Substitutions in a minibinder against a helix-turn-helix domain protein

The target, a helix-turn-helix domain protein from Gammaproteobacteria: MKIGQVIKTLRLQRKMTQEQIALEADMATSNVSRIEKGLRQPSQKVLWKLAEALNTSPAIIYAASEQPDGNILDFLEKIKYEEINASYIKKNKKMSESIISKDAQLILKLYSELSPKNKFLLLEQLKTLHKWQEKPHQAN

The starting binder, 66 residues long: SREAKIREIESQMASLANQMSDTLMEAYALKNQGKEGSAEFSALSWKLFRLMFQVLIKDHEKQMLQ

Modelled complex:
Amino acid sequence: MKIGQVIKTLRLQRKMTQEQIALEADMATSNVSRIEKGLRQPSQKVLWKLAEALNTSPAIIYAASEQPDGNILDFLEKIKYEEINASYIKKNKKMSESIISKDAQLILKLYSELSPKNKFLLLEQLKTLHKWQEKPHQAN
Amino acid sequence: SREAKIREIESQMASLANQMSDTLMEAYALKNQGKEGSAEFSALSWKLFRLMFQVLIKDHEKQMLQ
């Protein structure tokens, strides 16, 4: 898996030793070494800690890991390293849009553009419709 | 407190983002195997949609406290 290669590339770009990143990520140096060699896959929690230590996001690490072997550095150079947390959620959304259906994309886009009042109204309308759908008959 | 509620929502959003990252990993693994038409890929696509919507809802809840 290329995730370890991406982590190593990012660490070297920042002129950090494996020991320095392990200290920042609160993990053993041997664990960092094994992850970089591809001998161990990082858990979600570990990947978050590594991304924070590298001033990047798991989304950027995943996107870089999907690049052809020779292009990881070029890809990372195209992405300016900005806010980790906001950037992480935003990039996960963007990557996810290529996986979900067009109808799902439209629903998410329209919802995000609604005013706070209309977001609330939409959600209450959905809950109401869901309840009525579960009722096989009405008492009248 | 208000600040404690905001931190709780931010923790929930981080957990959702982690689940999205794991789900993306699984979806791309199936895509690399040519299994985009499989039931497994479809389930991951729906899971991603659900997670994305939950993030939007949590973000709205956070905005209402600010």
């Amino acid at each position: 898996m290329k995730i370890g290669q991406v982590i190593k590339t990012l660490r070297l770009q920042r002129k950090m030793t494996q020991e320095q990143i392990a200290l920042e990520a609160d993990m053993a140096t041997s664990n960092v070494s094994r992850i970089e060699k591809g001998l161990r896959q990082p858990s979600q929690k570990v990947l978050w800690k590594l991304a924070e230590a590298l001033n990047t996001s798991p989304a950027i690490i995943y996107a870089a890991s999907e690049q052809p072997d020779g292009n990881i550095l070029d890809f990372l150079e195209k992405i300016k390293y900005e806010e980790i947390n906001a950037s992480y959620i935003k990039k996960n959304k963007k990557m996810s849009e290529s996986i979900i259906s067009k109808d799902a994309q439209l629903i998410l886009k329209l919802y995000s553009e609604l005013s706070p009042k209309n977001k609330f109204l939409l959600l209450e309308q959905l809950k109401t419709l869901h309840k009525w759908q579960e009722k096989p008959h009405q008492a009248n | 407190s208000r600040e404690a509620k905001i931190r709780e929502i931010e923790s929930q959003m981080a957990s959702l983002a982690n689940q999205m990252s794991d789900t993306l990993m699984e979806a791309y693994a199936l895509k690399n195997q040519g299994k985009e038409g499989s039931a497994e890929f479809s389930a991951l696509s729906w899971k991603l949609f659900r997670l994305m919507f939950q993030v939007l809802i949590k973000d709205h809840e956070k905005q209402m406290l600010q």

The site is mostly helical. The binder's first helix lies along target Tyr88, Asn92 and Met95, its second covers target Ala104, Ile107, Leu108 and Tyr111, and both meet target Ile99. All structures here are computed models, and all binding outcomes are predictions drawn from them, not measurements. Each step makes substitutions in the best binder so far, the incumbent, and is compared with it.

Is Ala17Leu/Phe49Leu a gain, a loss or a wash? Binder Ala17 rests on target Tyr88 and has a backbone hydrogen bond to Asn92, while binder Phe49 covers target Ala104, Ile107 and Leu108. The prediction is a loss. The variant cannot be placed reliably, so crowding at position 17 and thinner coverage at 49 are only possibilities.

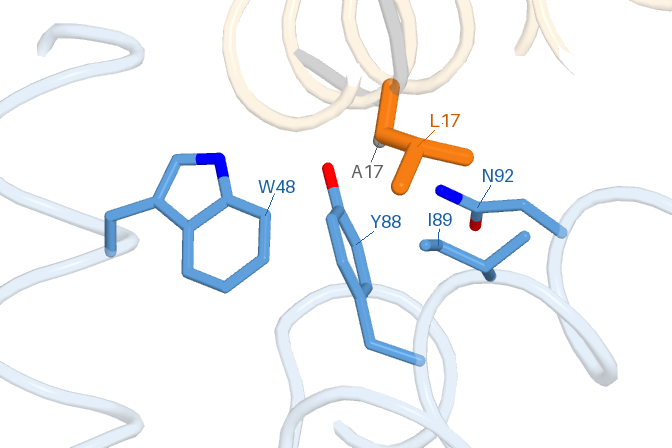
Ala17Leu, with the old side chain gray, the new one orange, and target residues including Tyr88 and Asn92 blue. Each close-up shows one of several predicted models, with close polar atoms joined by dashes; a bond that most other predictions lack is treated as absent in the text.

How does Ala17Leu/Ala27Phe/Phe53Met compare with the start? Besides the same Ala17, it replaces binder Ala27, on target Ile99, and binder Phe53, on target Leu108 and Tyr111. Binding is likely to be greatly impaired. No dependable complex emerges, and the blame cannot be divided among the three.

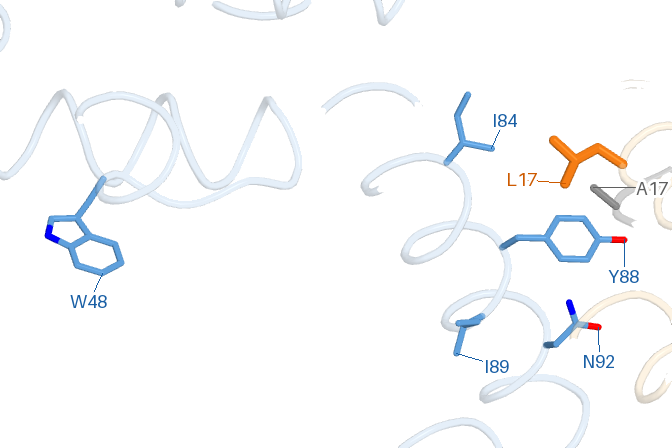
Ala17Leu near target Ile84, Tyr88, Ile89 and Asn92.

Does Ser45Glu/Leu48Ala give better affinity? Binder Ser45 hydrogen-bonds to the backbone of target Ile99, and binder Leu48 lies against target Ser96 and Ile99. No, predicted affinity is poorer. The new arrangement is uncertain, but the pair may sacrifice both a short hydrogen bond and the nonpolar packing beside it.

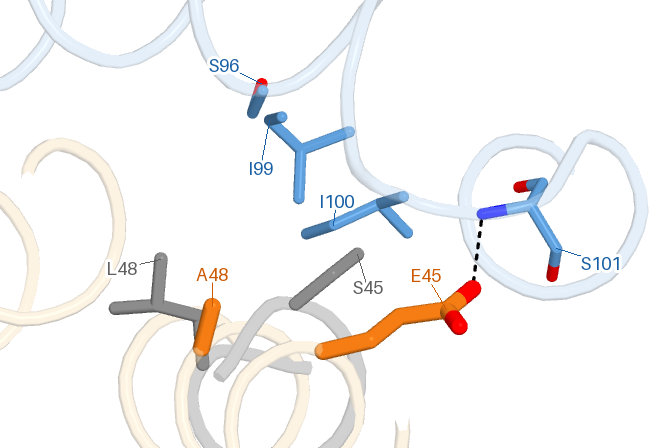
Ser45Glu/Leu48Ala beside target Ser96, Ile99, Ile100 and Ser101.

Does Leu24Glu strengthen the binder's hold? The leucine nestles among target Asn92, Met95 and Ser96. No, modelled binding gets weaker, with no trustworthy placement. Burying a carboxylate in the leucine's place probably costs more in lost hydration than these uncharged neighbours repay.

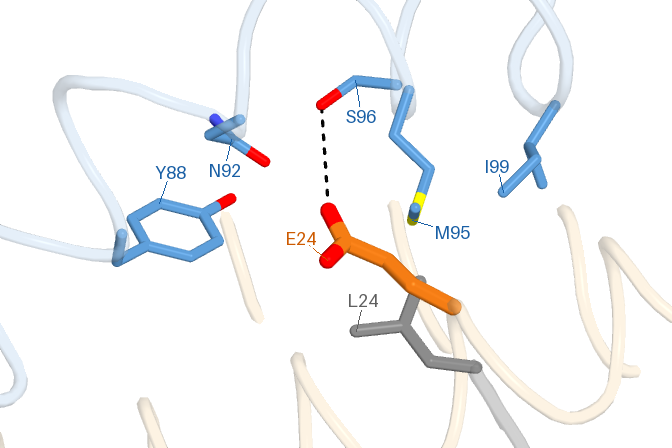
Leu24Glu among target Asn92, Met95, Ser96 and Ile99.

Is Asp22Ser/Asn32Tyr bad news for binding? Binder Asp22 has no consistent partner, and binder Asn32 only grazes target Glu66. No, the prediction is neutral, and the start remains the incumbent. Binder Val55 picks up target Ile89, but neither new side chain steadily engages the target, which may be why little changes.

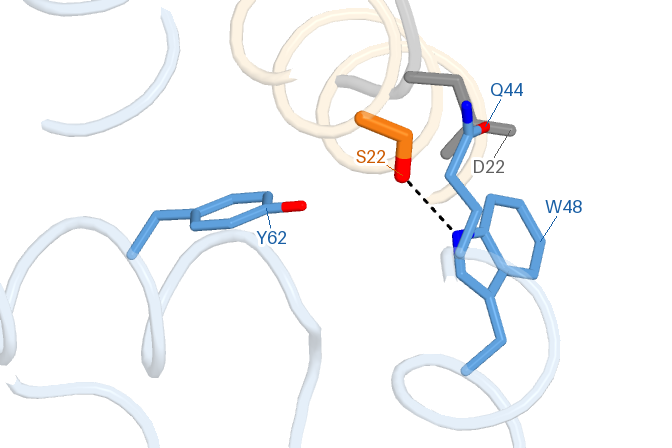
Asp22Ser with target Gln44, Trp48 and Tyr62.

Gain, loss or wash for Asn18Ile, where the asparagine just brushes target Tyr88? A predicted gain, and this variant becomes the incumbent. Isoleucine also just brushes Tyr88, so its own contacts do not explain the result. Elsewhere, binder Glu10, Ala14 and Val55 gain contacts with target Asn85, Tyr81 and Ile89 respectively, while binder Ser21 loses its hydrogen bond to target Tyr88. The helix may be seated differently.

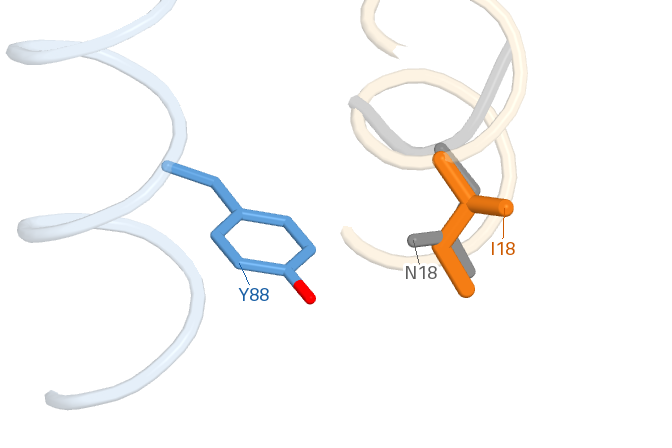
Asn18Ile next to target Tyr88.

What is expected of Ala43Ser/Phe49Met/Phe53Leu? Binder Ala43 makes no lasting contact, whereas the two phenylalanines span target Ala104, Ile107, Leu108 and Tyr111. Binding is likely to be far poorer than the incumbent's. There is no reliable structure to inspect, but losing both broad rings from this hydrophobic patch is the natural suspect.

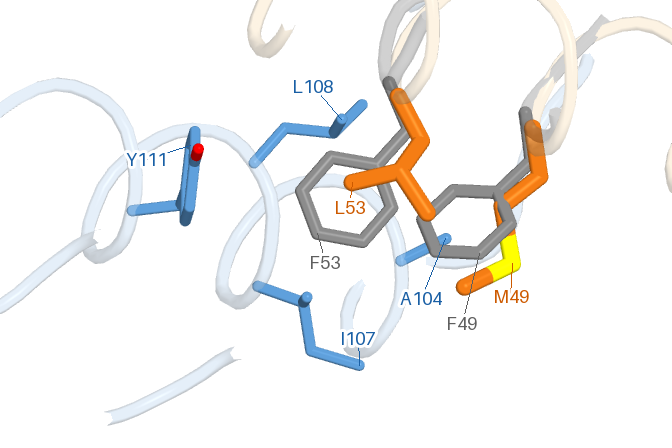
Phe49Met/Phe53Leu over target Ala104, Ile107, Leu108 and Tyr111.

Does Ser11Pro/Ala27Asp/Phe41Ile improve on the incumbent's affinity? Binder Ser11 touches target Tyr81, and binder Ala27 and Phe41 both meet target Ile99. No, computed affinity is much poorer, and the binder's position is unresolved. Proline could disrupt the first helix, aspartate brings charge to a nonpolar contact, and isoleucine has less reach than phenylalanine.

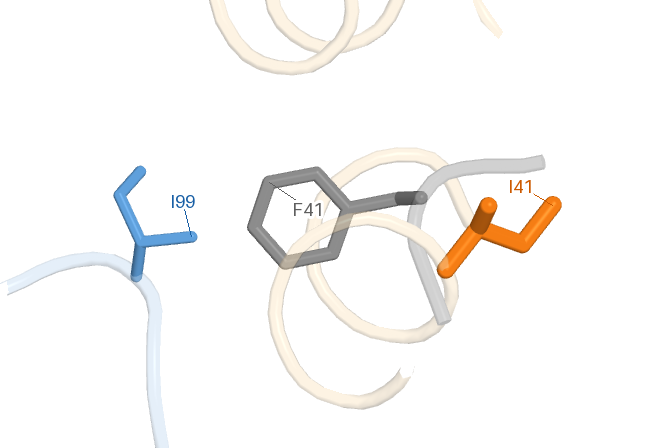
Phe41Ile beside target Ile99.

Does Phe53Asp, replacing the ring on target Leu108 and Tyr111, tighten the hold? No, predicted binding gets far weaker. Although the complex cannot be modelled with confidence, this lone substitution shows that position 53 matters. A short, charged side chain is presumably a poor cover for two hydrophobic residues.

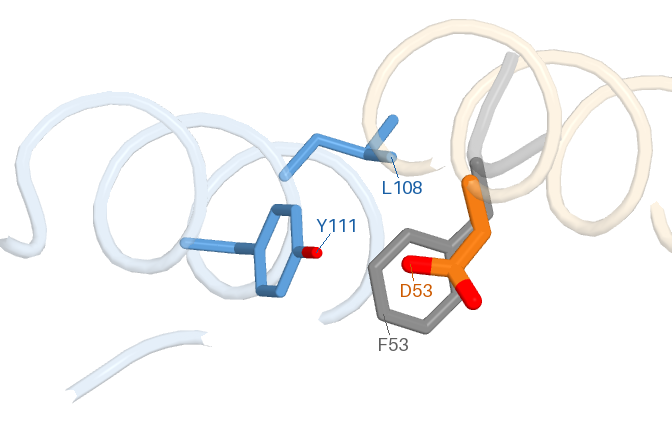
Phe53Asp facing target Leu108 and Tyr111.

Is Met13Phe bad news, given that the methionine only skims target Asn85 and Ile89? Yes, binding is predicted to suffer. The ring actually sits more fully against both residues, so the contacts leave the loss unexplained. More contact need not mean a better fit.

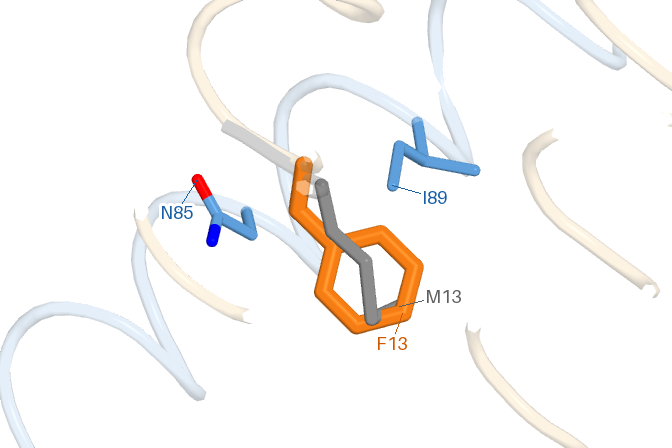
Met13Phe beside target Asn85 and Ile89.

Is Ala14Leu/Met20Phe a gain, a loss or a wash? Binder Ala14 touches target Tyr81 and has a backbone hydrogen bond to Asn85, while binder Met20 leans on target Asn92. A large predicted loss. The leucine reaches target Tyr81 and Ile84, the phenylalanine stays on Asn92, and the second helix gains contacts. However, binder positions 14, 17 and 21 lose their hydrogen bonds to target Asn85 and Asn92, suggesting that the added bulk displaces the first helix.

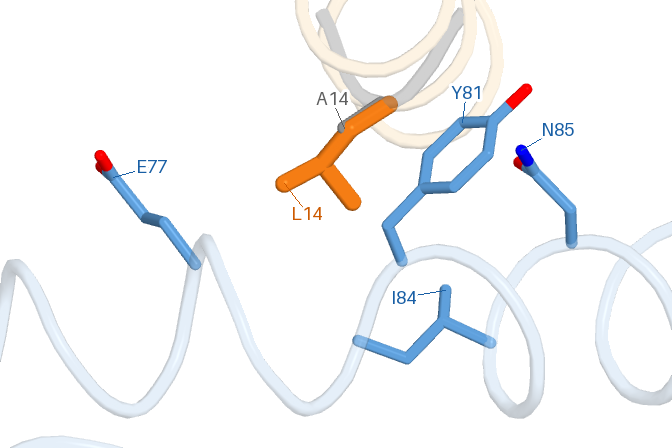
Ala14Leu near target Tyr81, Ile84 and Asn85.

How should Glu10Lys/Ala17Asn/Ser21Tyr fare against the incumbent? Binder Glu10 contacts target Tyr81 and Asn85 and lies near Glu82. Binder Ala17 rests on target Tyr88 and, like binder Ser21, hydrogen-bonds to target Asn92. Binding is likely to be greatly improved, and all three substitutions are carried forward.

The lysine forms a salt bridge with target Glu82, turning repulsion into attraction. The asparagine keeps alanine's contacts and adds hydrogen bonds to target Asn85 and Asn92. The tyrosine spreads across target Met16, Asn55, Tyr88, Lys91 and Met95 and hydrogen-bonds to Glu24. Any of these could contribute, and this step does not separate them.

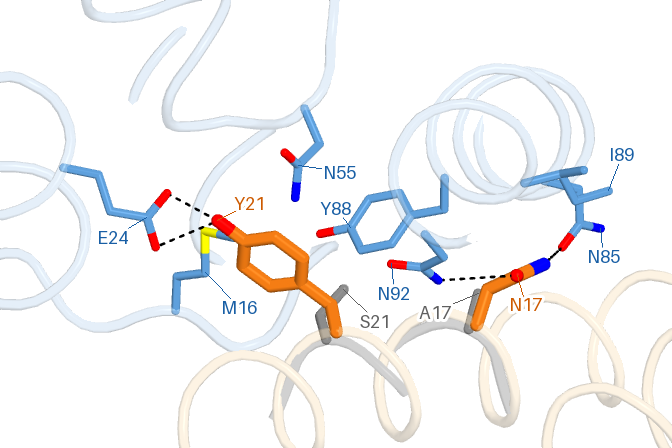
Ala17Asn/Ser21Tyr with target Met16, Glu24, Asn85, Tyr88 and Asn92.

Does Phe53Lys give better affinity than the new incumbent, whose ring still lies on target Leu108 and Tyr111? No, expected affinity is far poorer. The lysine scarcely reaches Leu108 and leaves Tyr111 altogether, and some first-helix contacts also go. Both charges now fail here, which points to a need for hydrophobic coverage.

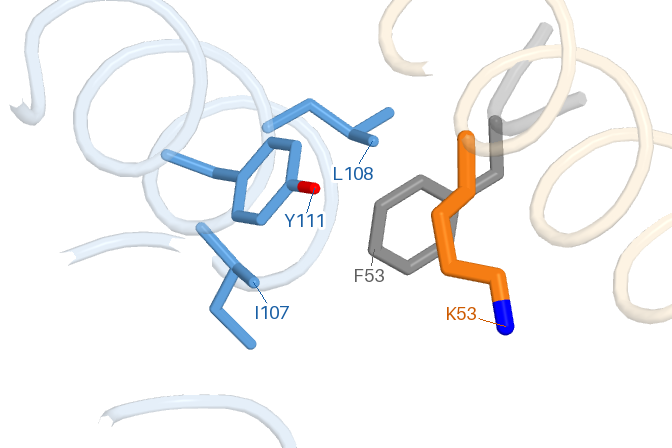
Phe53Lys opposite target Ile107, Leu108 and Tyr111.

Does Tyr28Met strengthen the grip? The tyrosine lies across target Met95 and Ile99, hydrogen-bonding to Ser98 and the Met95 backbone. No, modelled binding weakens. Methionine retains only the Ile99 contact, though binder Lys31 finds the backbone of target Ser98. Tyrosine probably suits this spot because it supplies both a ring and a hydroxyl.

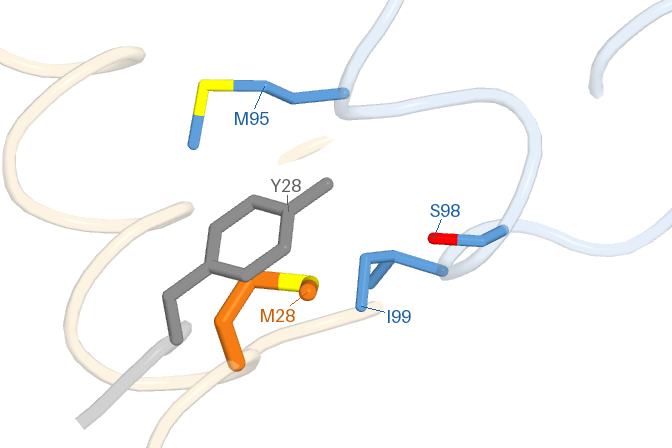
Tyr28Met beside target Met95, Ser98 and Ile99.

Is Ile18Gln/Ser45Ala bad news? Binder Ile18 by now touches target Arg14, Ile84 and Tyr88, and binder Ser45 still bonds to the backbone of target Ile99. Yes, predicted binding suffers badly. Glutamine finds no stable partner, alanine cannot make serine's hydrogen bond, and binder Lys10 loses its salt bridge and backbone hydrogen bond. Both helices may be loosened.

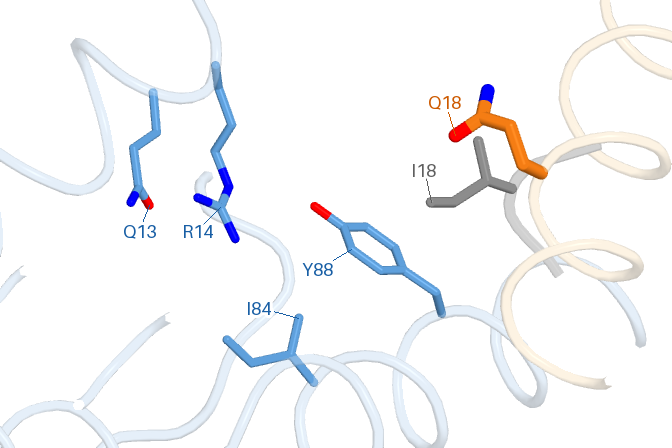
Ile18Gln near target Gln13, Arg14, Ile84 and Tyr88.

Gain, loss or wash for Tyr28Asn/Phe53Val? The tyrosine engages target Met95, Ser98 and Ile99, and the phenylalanine target Leu108 and Tyr111. A large computed loss. Asparagine only grazes Met95 and Ile99, valine makes no sustained contact, and binder Leu56 slips off target Ser112. Both replacements seem too short to fill the space the rings occupy.

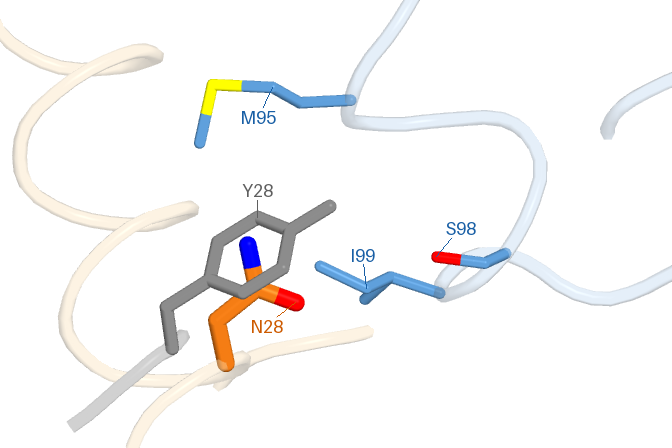
Tyr28Asn with target Met95, Ser98 and Ile99.

Where does Ile18Leu/Ala27Gln/Leu48Met stand against the incumbent? The isoleucine meets target Arg14, Ile84 and Tyr88, the alanine target Ile99, and binder Leu48 target Ser96, Ile99 and Ile100. Binding is expected to be severely impaired. Without a credible complex the cause stays open: glutamine may crowd Ile99, or the two conservative swaps may spoil a close fit.

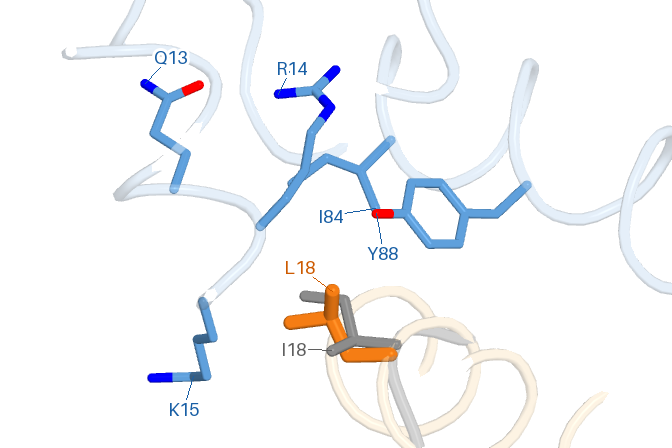
Ile18Leu near target Arg14, Ile84 and Tyr88.

Does Met20Ala/Tyr21Ser give better affinity? Binder Met20 leans on target Asn92, and binder Tyr21 has its broad footprint, including target Met16, Glu24, Tyr88 and Met95. Yes, predicted affinity is better, and this variant becomes the incumbent. Alanine hardly reaches Asn92, and serine touches only Tyr88. Binder Ala14, Met52 and Val55 regain target Tyr81, Lys93 and Ile89 respectively, though Met52 leaves target Ile100. Smaller side chains may let the helices settle better, and the tyrosine's many contacts appear dispensable, at least beside Ala20.

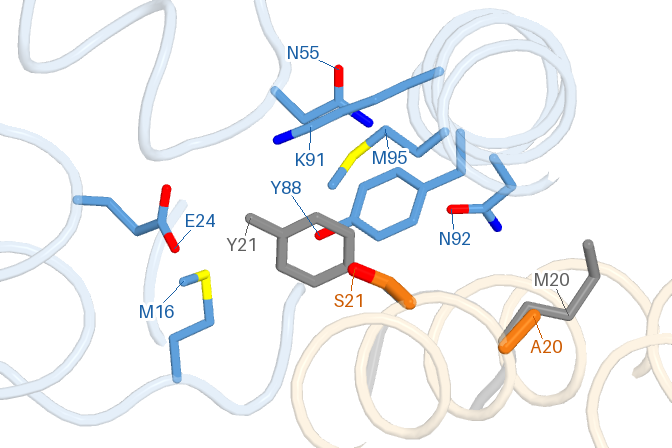
Met20Ala/Tyr21Ser with target Met16, Glu24, Tyr88, Asn92 and Met95.

Does Arg7Tyr/Ser21Thr/Met25Tyr strengthen the hold? The arginine forms a salt bridge with target Glu77 and lies on Tyr81, the serine touches target Tyr88, and the methionine brushes target Glu24. No, computed binding gets weaker, and the incumbent stays. The threonine adds a hydrogen bond to target Asn92, and binder Tyr25 engages target Lys91 and Met95. Binder Tyr7 keeps target Tyr81 but forfeits the salt bridge, which, with packing lost elsewhere, may outweigh those additions.

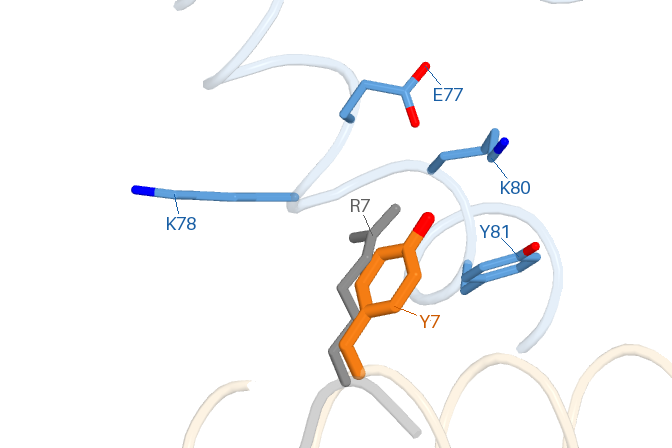
Arg7Tyr beside target Glu77, Lys78, Lys80 and Tyr81.

The best design overall carries Glu10Lys/Ala17Asn/Asn18Ile/Met20Ala. Its interface is modelled with confidence, and it is predicted to bind far better than the start.

Its sequence: SREAKIREIKSQMASLNIQASDTLMEAYALKNQGKEGSAEFSALSWKLFRLMFQVLIKDHEKQMLQ

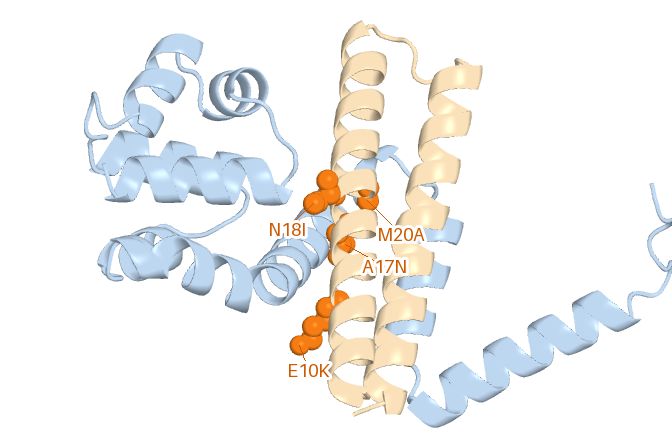
The whole final complex, with the target pale blue, the binder pale orange, and side chains that differ from the start as orange spheres.

What does this target want from a binder? On the second helix, the predictions favor hydrophobic coverage of the target patch around Leu108 by binder Phe49, Met52, Phe53 and Leu56. The evidence is firmest at 53, where either charge is very costly; other nonpolar residues at 49 and 53 appear only in losing combinations. Around target Ile99, they favor keeping binder Leu24, Phe41 and Leu48 nonpolar, Ala27 small, and Tyr28 and Ser45 able to hydrogen-bond.

Along the first helix, the predictions favor isoleucine at 18 and, judging from combined substitutions, positive charges at 7 and 10 facing target Glu77 and Glu82, asparagine at 17 facing target Asn85, and small residues at 14, 20 and 21. They argue against burying charge in hydrophobic contacts, putting proline in the helix, and adding bulk merely to touch more of the target.